Mutating a nanobody against a carrier domain-containing protein

Our target was a carrier domain-containing protein from Pseudomonadota, with this sequence: MNANQISQIAASVLYLDDVSAIDTGKSLFKEYGMSSLDFVDFTYELKAAANKEFDPDQLWPINTMMNNPSFYAAGAWTDEGRAELVRLFDGHASVPTAPGAEELYALFSVGYVEHRLRAL

Our starting nanobody, numbered sequentially along its chain, was: QVQLQESGGGLVQPGGSLRLSCAASGRTFSRYNMGWFRQAPGKGREFVASITAIDGSTDYTDSVKGRFTISRDNAKNTMYLQMNNLKPEDTATYYCARFWPLTTRFPEANVAHWGQGTQVTVSS

This is the structural model for those sequences.
Amino acid sequence: MNANQISQIAASVLYLDDVSAIDTGKSLFKEYGMSSLDFVDFTYELKAAANKEFDPDQLWPINTMMNNPSFYAAGAWTDEGRAELVRLFDGHASVPTAPGAEELYALFSVGYVEHRLRAL
Amino acid sequence: QVQLQESGGGLVQPGGSLRLSCAASGRTFSRYNMGWFRQAPGKGREFVASITAIDGSTDYTDSVKGRFTISRDNAKNTMYLQMNNLKPEDTATYYCARFWPLTTRFPEANVAHWGQGTQVTVSS
């Protein structure tokens, strides 16, 4: 799937009038207010359009990683956790040195989804 | 953007009650997991209670179970914390919180937006 197809699905799920309202570099969570329910609908439409099977947490694994004490403990990413974040965003975005949830949620863009779908 | 405004704090005697309110702006209040945190002077901010968007499931820190009740009113875009049998150790600034989407645990690290805080003082 390309960025145009992904943007059309995002605009539809978010009830935006026009796909041109989607900046492919801006976060669907942060800038466009995608809720948990919107994300589930988005994932469903992506799976259908791409003819692929994956779980929603494979598209956005951050919460699963933050719940894993090998990756995230005592309010901070471990060295192993940061290495997994770097691998997740490799070829798309740089990971901040000590990222909080806000910095990571800022990376969930149409560009990220296009990049991630190639690996799924 | 999202604004969260707490109200209902004040001074109360031990054993008394208060009801905190958190008014949220925007049409999407009902879609987000919400919670209350508190911070006593010289201490970190600690989780108090949470309420989920989907089914209204609640969770509480152990020290407030049976005394505090979190609830929400979808029509008013308002979350509440009913605090009964208040103790001096409940003295803190109380913060309304909205969590990032898809979170299944509600630590401070998962908070996307904070309110300004409201002071609760329980004087012996």
């Amino acid at each position: 799937m390309n960025a145009n197809q992904i943007s059309q699905i995002a605009a539809s799920v978010l009830y935006l009038d026009d796909v041109s309202a989607i900046d492919t570099g801006k976060s669907l969570f942060k800038e466009y207010g995608m809720s948990s329910l919107d994300f589930v609908d988005f994932t469903y439409e992506l799976k259908a359009a791409a003819n692929k099977e994956f779980d929603p947490d494979q598209l956005w694994p951050i919460n699963t990683m933050m719940n894993n004490p090998s990756f995230y403990a005592a309010g901070a990413w471990t060295d192993e956790g940061r290495a997994e974040l770097v691998r997740l965003f490799d070829g798309h975005a740089s990971v901040p040195t000590a990222p909080g949830a806000e910095e990571l949620y800022a990376l969930f863009s149409v560009g990220y989804v296009e990049h991630r779908l190639r690996a799924l | 953007q999202v604004q969260l405004q707490e109200s209902g704090g004040g001074l109360v005697q031990p054993g008394g009650s208060l009801r905190l309110s958190c008014a949220a702006s925007g049409r999407t209040f009902s879609r987000y997991n919400m919670g209350w945190f508190r911070q006593a002077p010289g201490k970190g901010r600690e989780f108090v209670a949470s309420i989920t968007a989907i089914d209204g499931s609640t969770d509480y820190t152990d020290s407030v179970k049976g005394r505090f009740t979190i609830s929400r009113d979808n029509a008013k875009n308002t979350m509440y914390l009913q605090m009964n049998n208040l103790k001096p150790e409940d003295t803190a600034t109380y913060y309304c919180a909205r969590f990032w989407p898809l979170t299944t645990r509600f630590p401070e690290a998962n908070v996307a937006h904070w309110g300004q805080g409201t002071q609760v003082t329980v004087s012996s």

Every structure and binding outcome here was predicted by computation, and none was measured in an assay.

Carrying Y32T+L102D+T104L+A109R, the binder in round one was predicted to attach less firmly than its parent, the starting design. In that parent, Tyr32 in CDR1 hydrogen-bonded to the backbone of target Gly33, while in CDR3, Leu102 lay against target Phe29, Ser36 and Phe39, and Thr104 bonded to target Asn67. The variant could not be placed reliably. A carboxylate between aromatic rings was a plausible culprit, though four residues changed together.

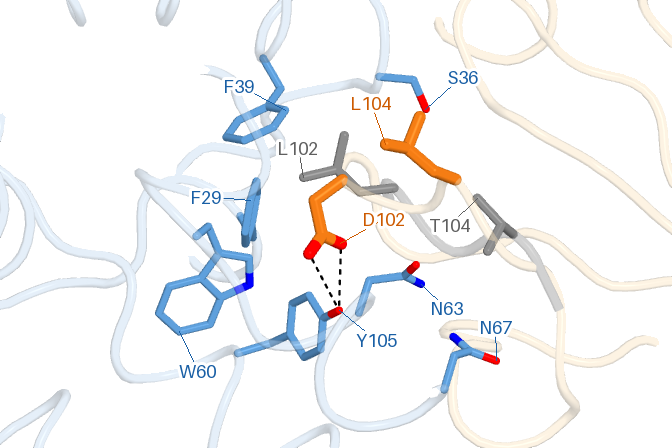
L102D+T104L near target Phe29, Phe39 and Asn67, with old side chains gray, new ones orange and target residues blue. The close-ups each come from a single predicted structure, whose polar contacts are dashed; the text goes by what most predictions agree on, which may be fewer bonds.

In round two, Y32G+I54F+L102R severely compromised predicted affinity and left the binding mode uncertain. Glycine removed the tyrosine side chain, phenylalanine enlarged a residue that had rested on target Leu37, and arginine put a charge where leucine had met the target's phenylalanines. Any of these could have hurt.

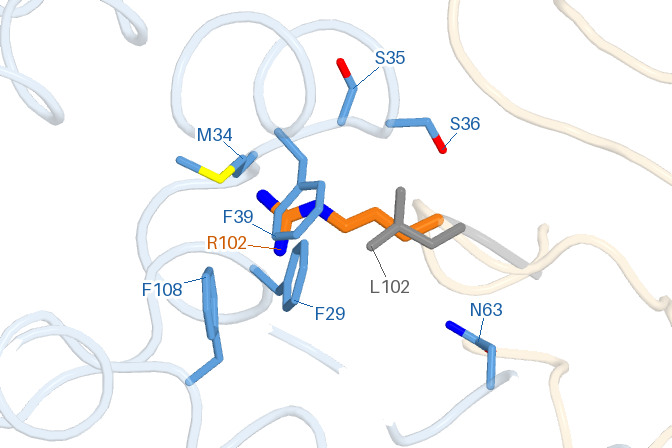
L102R, laid onto the parent's pose, near target Phe29, Ser36 and Phe39.

For round three's entry, N33D+R105V+A109S, the computed effect on binding was roughly neutral. Binder position 33 had no lasting contact before or after, valine only grazed target Asn67 where arginine had packed, and binder position 109 stayed at the fringe. These side chains apparently mattered little in this setting, and we kept the parent.

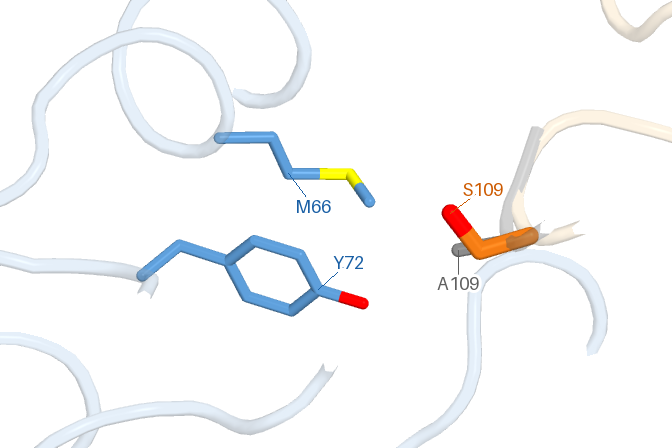
A109S beside target Met66 and Tyr72.

The R31T+I54L+L102K variant of round four was expected to bind far less avidly than the parent. Binder Arg31 had formed a salt bridge with target Asp38, which threonine cannot do, and lysine again placed a charge at binder position 102. With no trustworthy model of the complex, both explanations remained inferences.

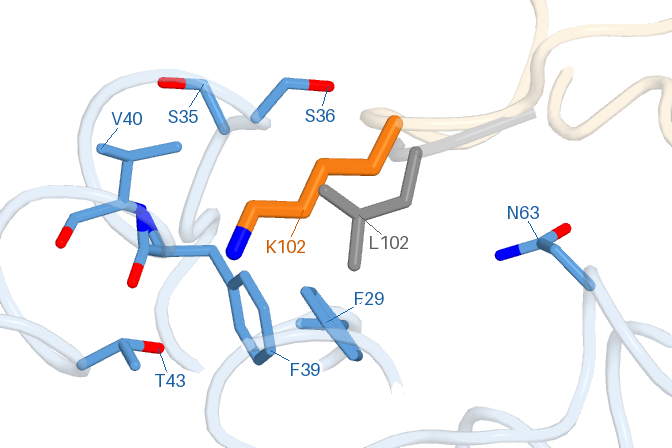
L102K, laid onto the parent's pose, near target Phe29, Ser36 and Phe39.

With W100N+L102I+T103H in round five, the binder was predicted to hold on much less firmly. Its Trp100 had spread across target Lys30, Ala101, Glu102 and Tyr105, a surface that small, polar asparagine could hardly cover. Isoleucine kept binder position 102 hydrophobic but moved the branch point, and histidine replaced a marginal contact. No dependable pose emerged to help separate these effects.

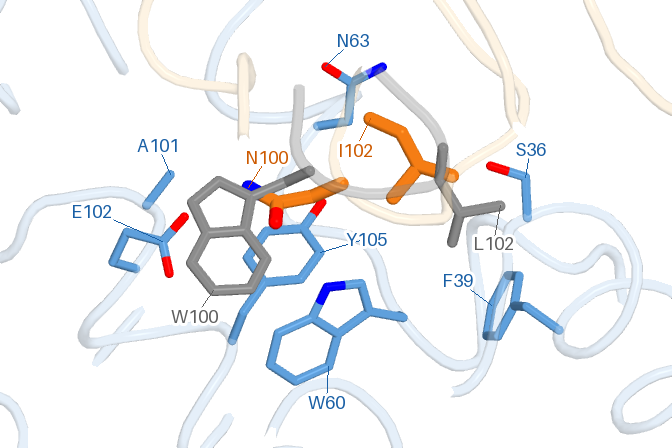
W100N+L102I near target Phe39, Ala101, Glu102 and Tyr105.

Round six brought F29I+A53G+R105V+A109S, and predicted affinity improved. The contacts did not explain why. Binder positions 29 and 53 had no stable partner on the target before or after, Val105 gave up the packing on target Asn67, Ser109 merely brushed target Ala101, and binder Arg31 stopped packing against target Ser35. Since R105V+A109S had appeared in a neutral variant, F29I or A53G may have helped through loop shape, but neither was tested alone. All four went into the new parent.

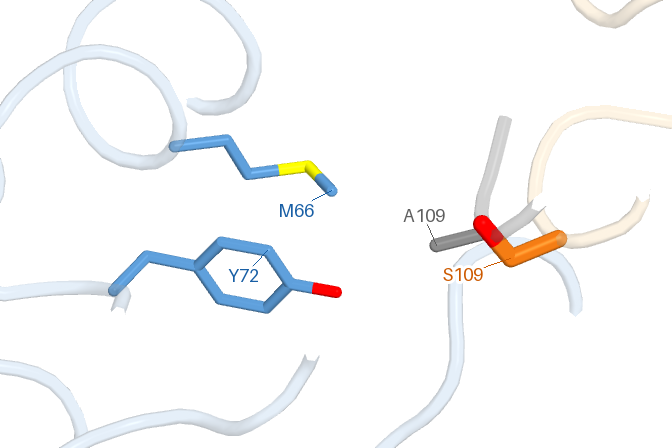
A109S with target Met66 and Tyr72.

Round seven's entry, Y32R+I54K+W100I+L102V, was computed to be highly unfavorable for binding and gave no convincing pose. Two uncharged contact residues became positive, while the binder's Trp100 and Leu102 both shrank. Their replacements were still hydrophobic, but perhaps too short to reach the target's aromatic rings.

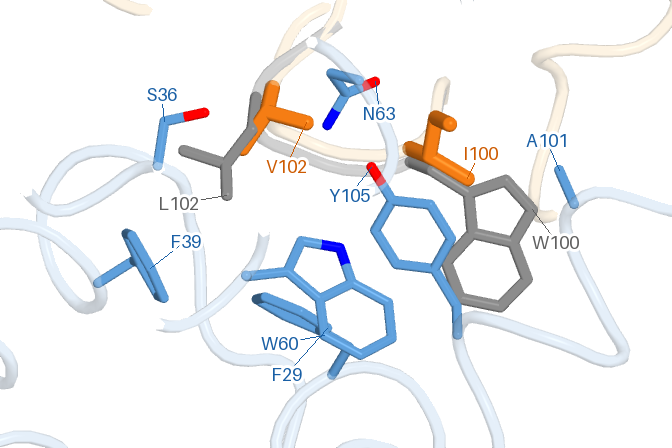
W100I+L102V, laid onto the parent's pose, near target Phe29, Phe39 and Tyr105.

In round eight, the R27M+R31F+Y32L+L102M variant was predicted to bind far less avidly than the parent. The parent's Arg27 and Arg31 both paired with target Asp38, and its Arg27 and Tyr32 bonded to the backbone of target Gly33. Nonpolar side chains could not supply those interactions. The variant's placement was unresolved, and the methionine at binder position 102 could not be judged separately.

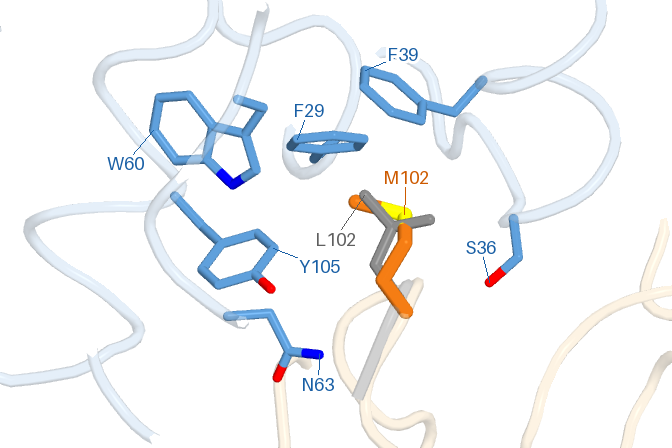
L102M near target Phe29, Ser36 and Phe39.

Carrying N33D+P107T+S109N, the binder in round nine was modelled as attaching more firmly. Its Asp33 now hydrogen-bonded to target Ser36, Thr107 made no persistent contact, and Asn109 skimmed target Tyr72, Gly75 and Ala101. Binder Leu102 lost its packing with target Phe29, but binder Arg31 gained a backbone hydrogen bond to target Ser35, packing against Leu37 and a salt bridge with Asp41. Aspartate may have helped seat CDR1, although it made no such bond in round three, so context seemed to matter. This became the parent.

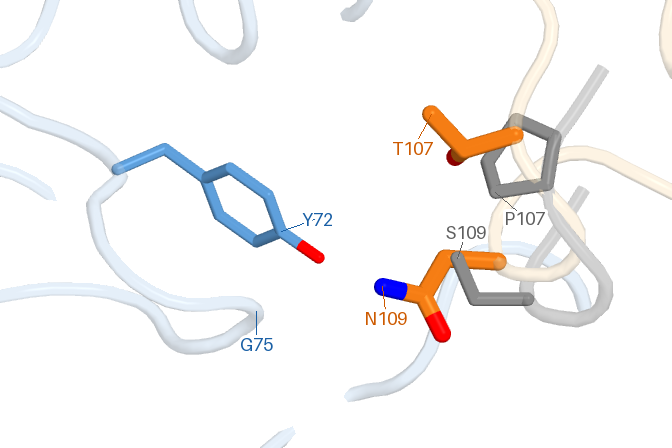
P107T+S109N with target Tyr72 and Gly75.

In round ten, L102Y alone compromised predicted affinity. Leucine had fitted against target Ser36 and Phe39, whereas tyrosine reached from Phe39 to Val40 and Pro56. Its backbone bond to target Asn63 disappeared, as did the one from binder Pro101 to target Tyr105. The larger ring probably shifted the loop, and new contacts from binder Ile54 and Thr104 did not compensate.

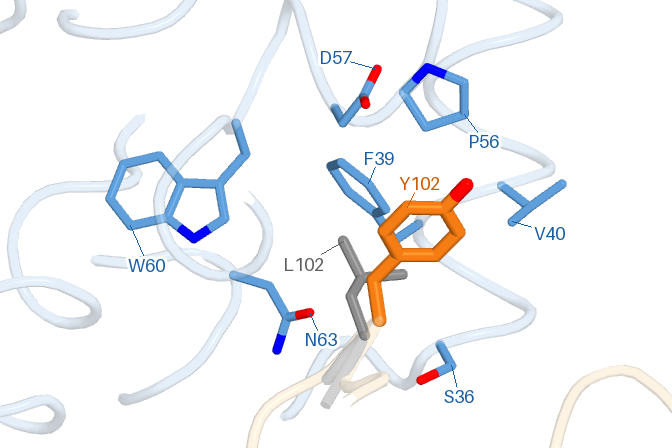
L102Y among target Ser36, Phe39, Val40 and Pro56.

For R31L+Y32R+I54D in round eleven, the computed effect was strongly unfavorable. Binder Leu31 kept none of arginine's contacts, including the bridges to target Asp38 and Asp41. Binder Arg32 leaned on target Leu37 instead of bonding to Gly33, and binder Asp54 lost isoleucine's packing against target Ser36. A positive charge one position along did not appear to substitute for the one removed.

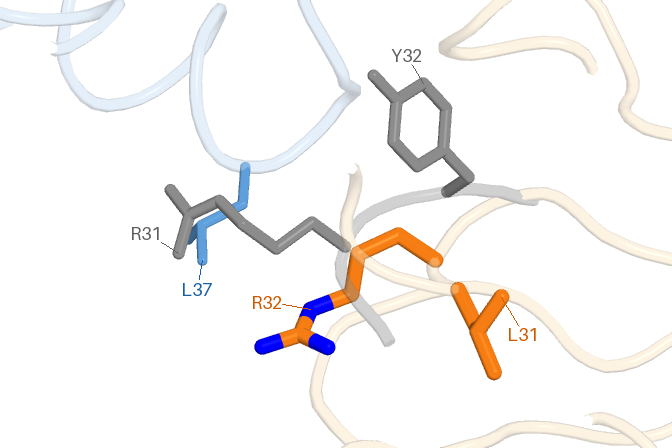
R31L+Y32R near target Leu37, with the parent laid onto the new pose.

Round twelve's R27D+I54T+P101I+T104R variant was expected to bind much less avidly than the parent. Reversing the charge at binder position 27 removed the links to target Gly33 and Asp38, and binder Thr54 made only glancing contact. Binder Ile101 lost proline's packing on target Tyr105 and its backbone bonds to target Asn63 and Tyr105. Binder Arg104 traded the bond to target Asn67 for a salt bridge with Asp57, evidently too little to offset the losses.

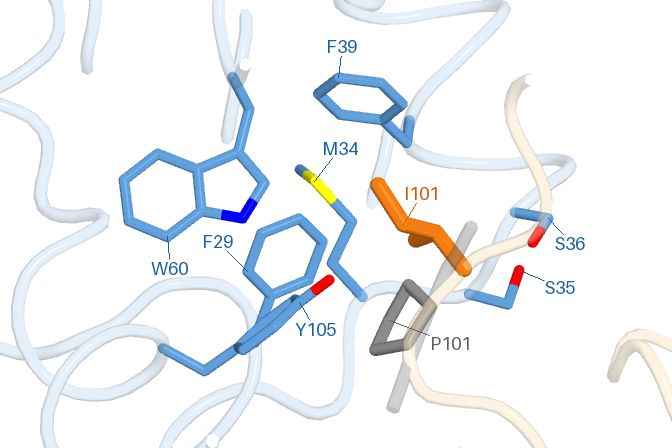
P101I near target Phe29, Ser36, Phe39 and Tyr105.

With R27L+P101S+T104N in round thirteen, the binder was predicted to attach far less firmly. Its Ser101 found new hydrogen bonds to the backbone of target Met34 and Ser36 but stopped packing against target Tyr105. Leucine lost the links from binder Arg27 to target Gly33 and Asp38, and asparagine lost the bond to target Asn67. As in round twelve, binder Arg31 also let go of target Asp41, suggesting that the disturbance spread beyond the mutated sites.

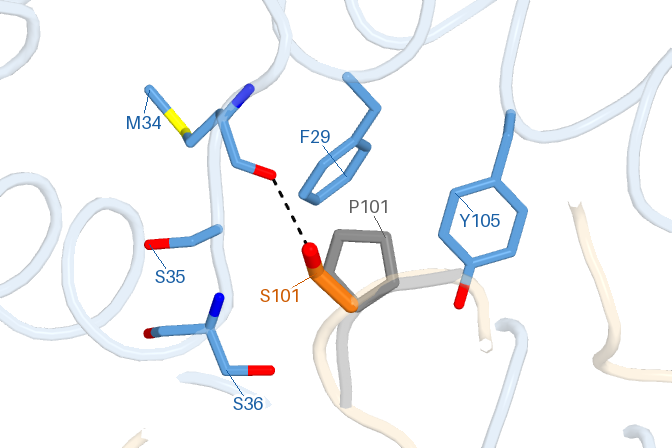
P101S near target Met34, Ser36 and Tyr105.

In round fourteen, R31W by itself sharply reduced predicted affinity. Tryptophan only brushed target Ser35, Ser36 and Leu37, the bridges to target Asp38 and Asp41 were gone, and binder Asp33 lost its bond to target Ser36. A bulky neutral ring seemed a poor match for this acidic stretch of helix.

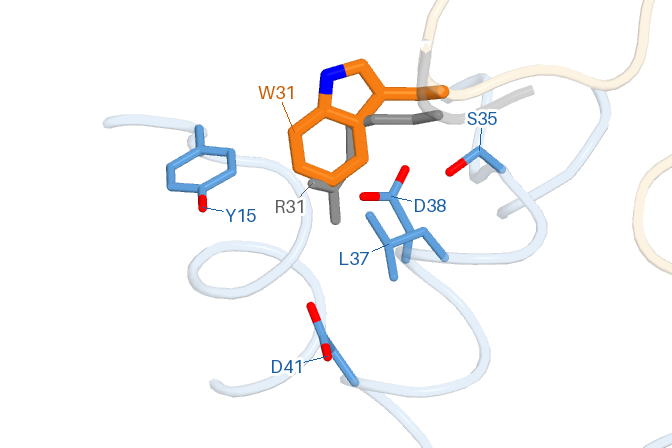
R31W near target Ser35, Leu37, Asp38 and Asp41.

Round fifteen's entry was D33P, and its modelled effect on binding was very unfavorable. Proline could not keep the hydrogen bond to target Ser36, and binder Arg31 lost the contacts it had gained in round nine. Because asparagine had been tolerated here without that bond, proline's constrained backbone may also have distorted CDR1.

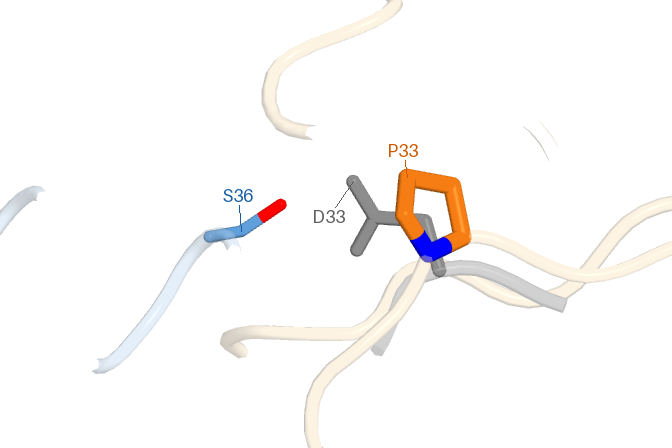
D33P beside target Ser36.

The R31Q+N109M+N110S variant of round sixteen was predicted to bind less avidly than the parent. Glutamine preserved the backbone bond to target Ser35 and the packing against Leu37, but neither salt bridge. The other mutations altered only peripheral contacts, so the missing charge was the likeliest cause.

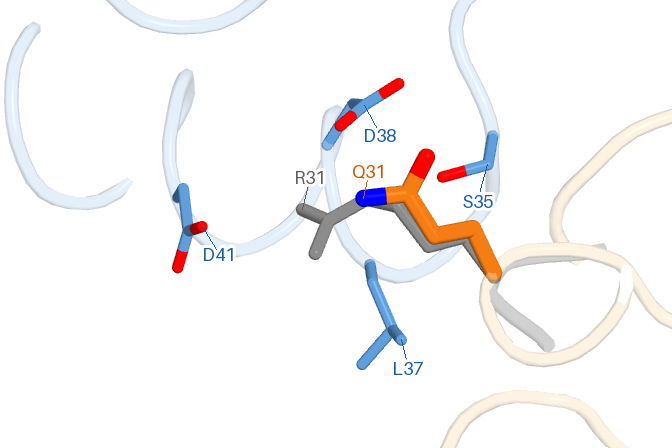
R31Q near target Ser35, Leu37, Asp38 and Asp41.

Carrying Y32M+D33L+L102G+N109S in round seventeen, the binder was expected to attach much less firmly, and it could not be positioned with confidence. The side chains that had bonded to target Gly33 and Ser36 were replaced by nonpolar ones, and glycine left nothing to set against target Phe39. Both CDR1 and CDR3 probably suffered.

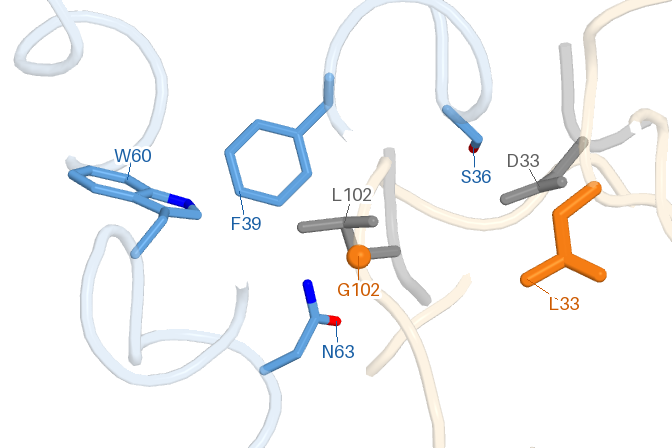
D33L+L102G near target Ser36, Phe39 and Asn63.

In round eighteen, T52S improved predicted affinity and was kept. Neither threonine nor serine at this CDR2 position made lasting contact with the target, so the contacts offered no explanation. Removing a methyl group may have let the neighboring loops settle.

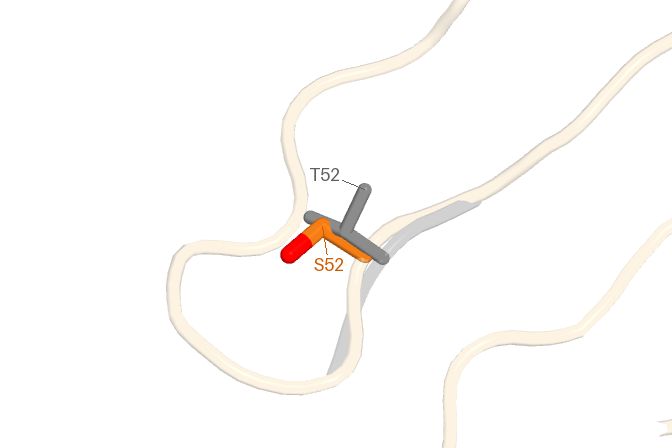
T52S, with no target residue close enough to be drawn.

That gave us the best design overall, F29I+N33D+T52S+A53G+R105V+P107T+A109N relative to the start, with a confidently modelled interface and far better predicted binding: QVQLQESGGGLVQPGGSLRLSCAASGRTISRYDMGWFRQAPGKGREFVASISGIDGSTDYTDSVKGRFTISRDNAKNTMYLQMNNLKPEDTATYYCARFWPLTTVFTENNVAHWGQGTQVTVSS

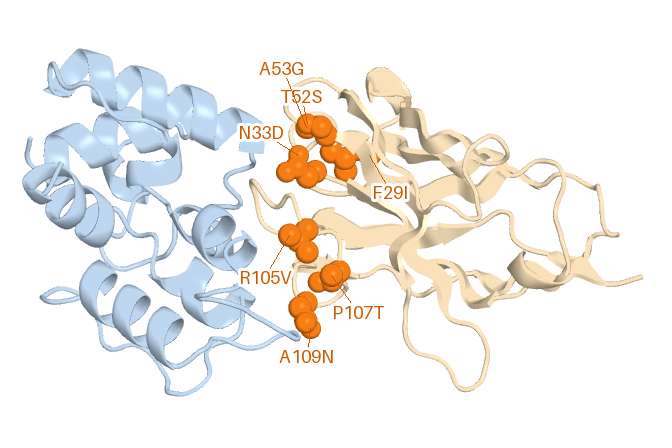
The whole final complex, with the target pale blue, the binder pale orange and side chains that differ from the start as orange spheres.

So what did this target want? In CDR1, the predictions favored charge and hydrogen bonding: binder Arg27 and Arg31 facing target Asp38, with Arg31 also reaching target Asp41, binder Tyr32 on the backbone of target Gly33, and binder Asp33 on target Ser36. In CDR3, they favored closely fitting hydrophobic residues, with the binder's Trp100, Pro101 and Leu102 covering target Phe29, Phe39 and Tyr105 and backbone hydrogen bonds holding the loop. Binder Ile54 added packing and Thr104 a bond to target Asn67, though among all these positions only 31, 33 and 102 were tested singly.

The predictions disfavored removing the arginines' charge, putting proline at binder position 33, and every variant that replaced its Leu102. They favored keeping the original core side chains and making modest changes around them, at positions that began with little contact or at the edge of the interface.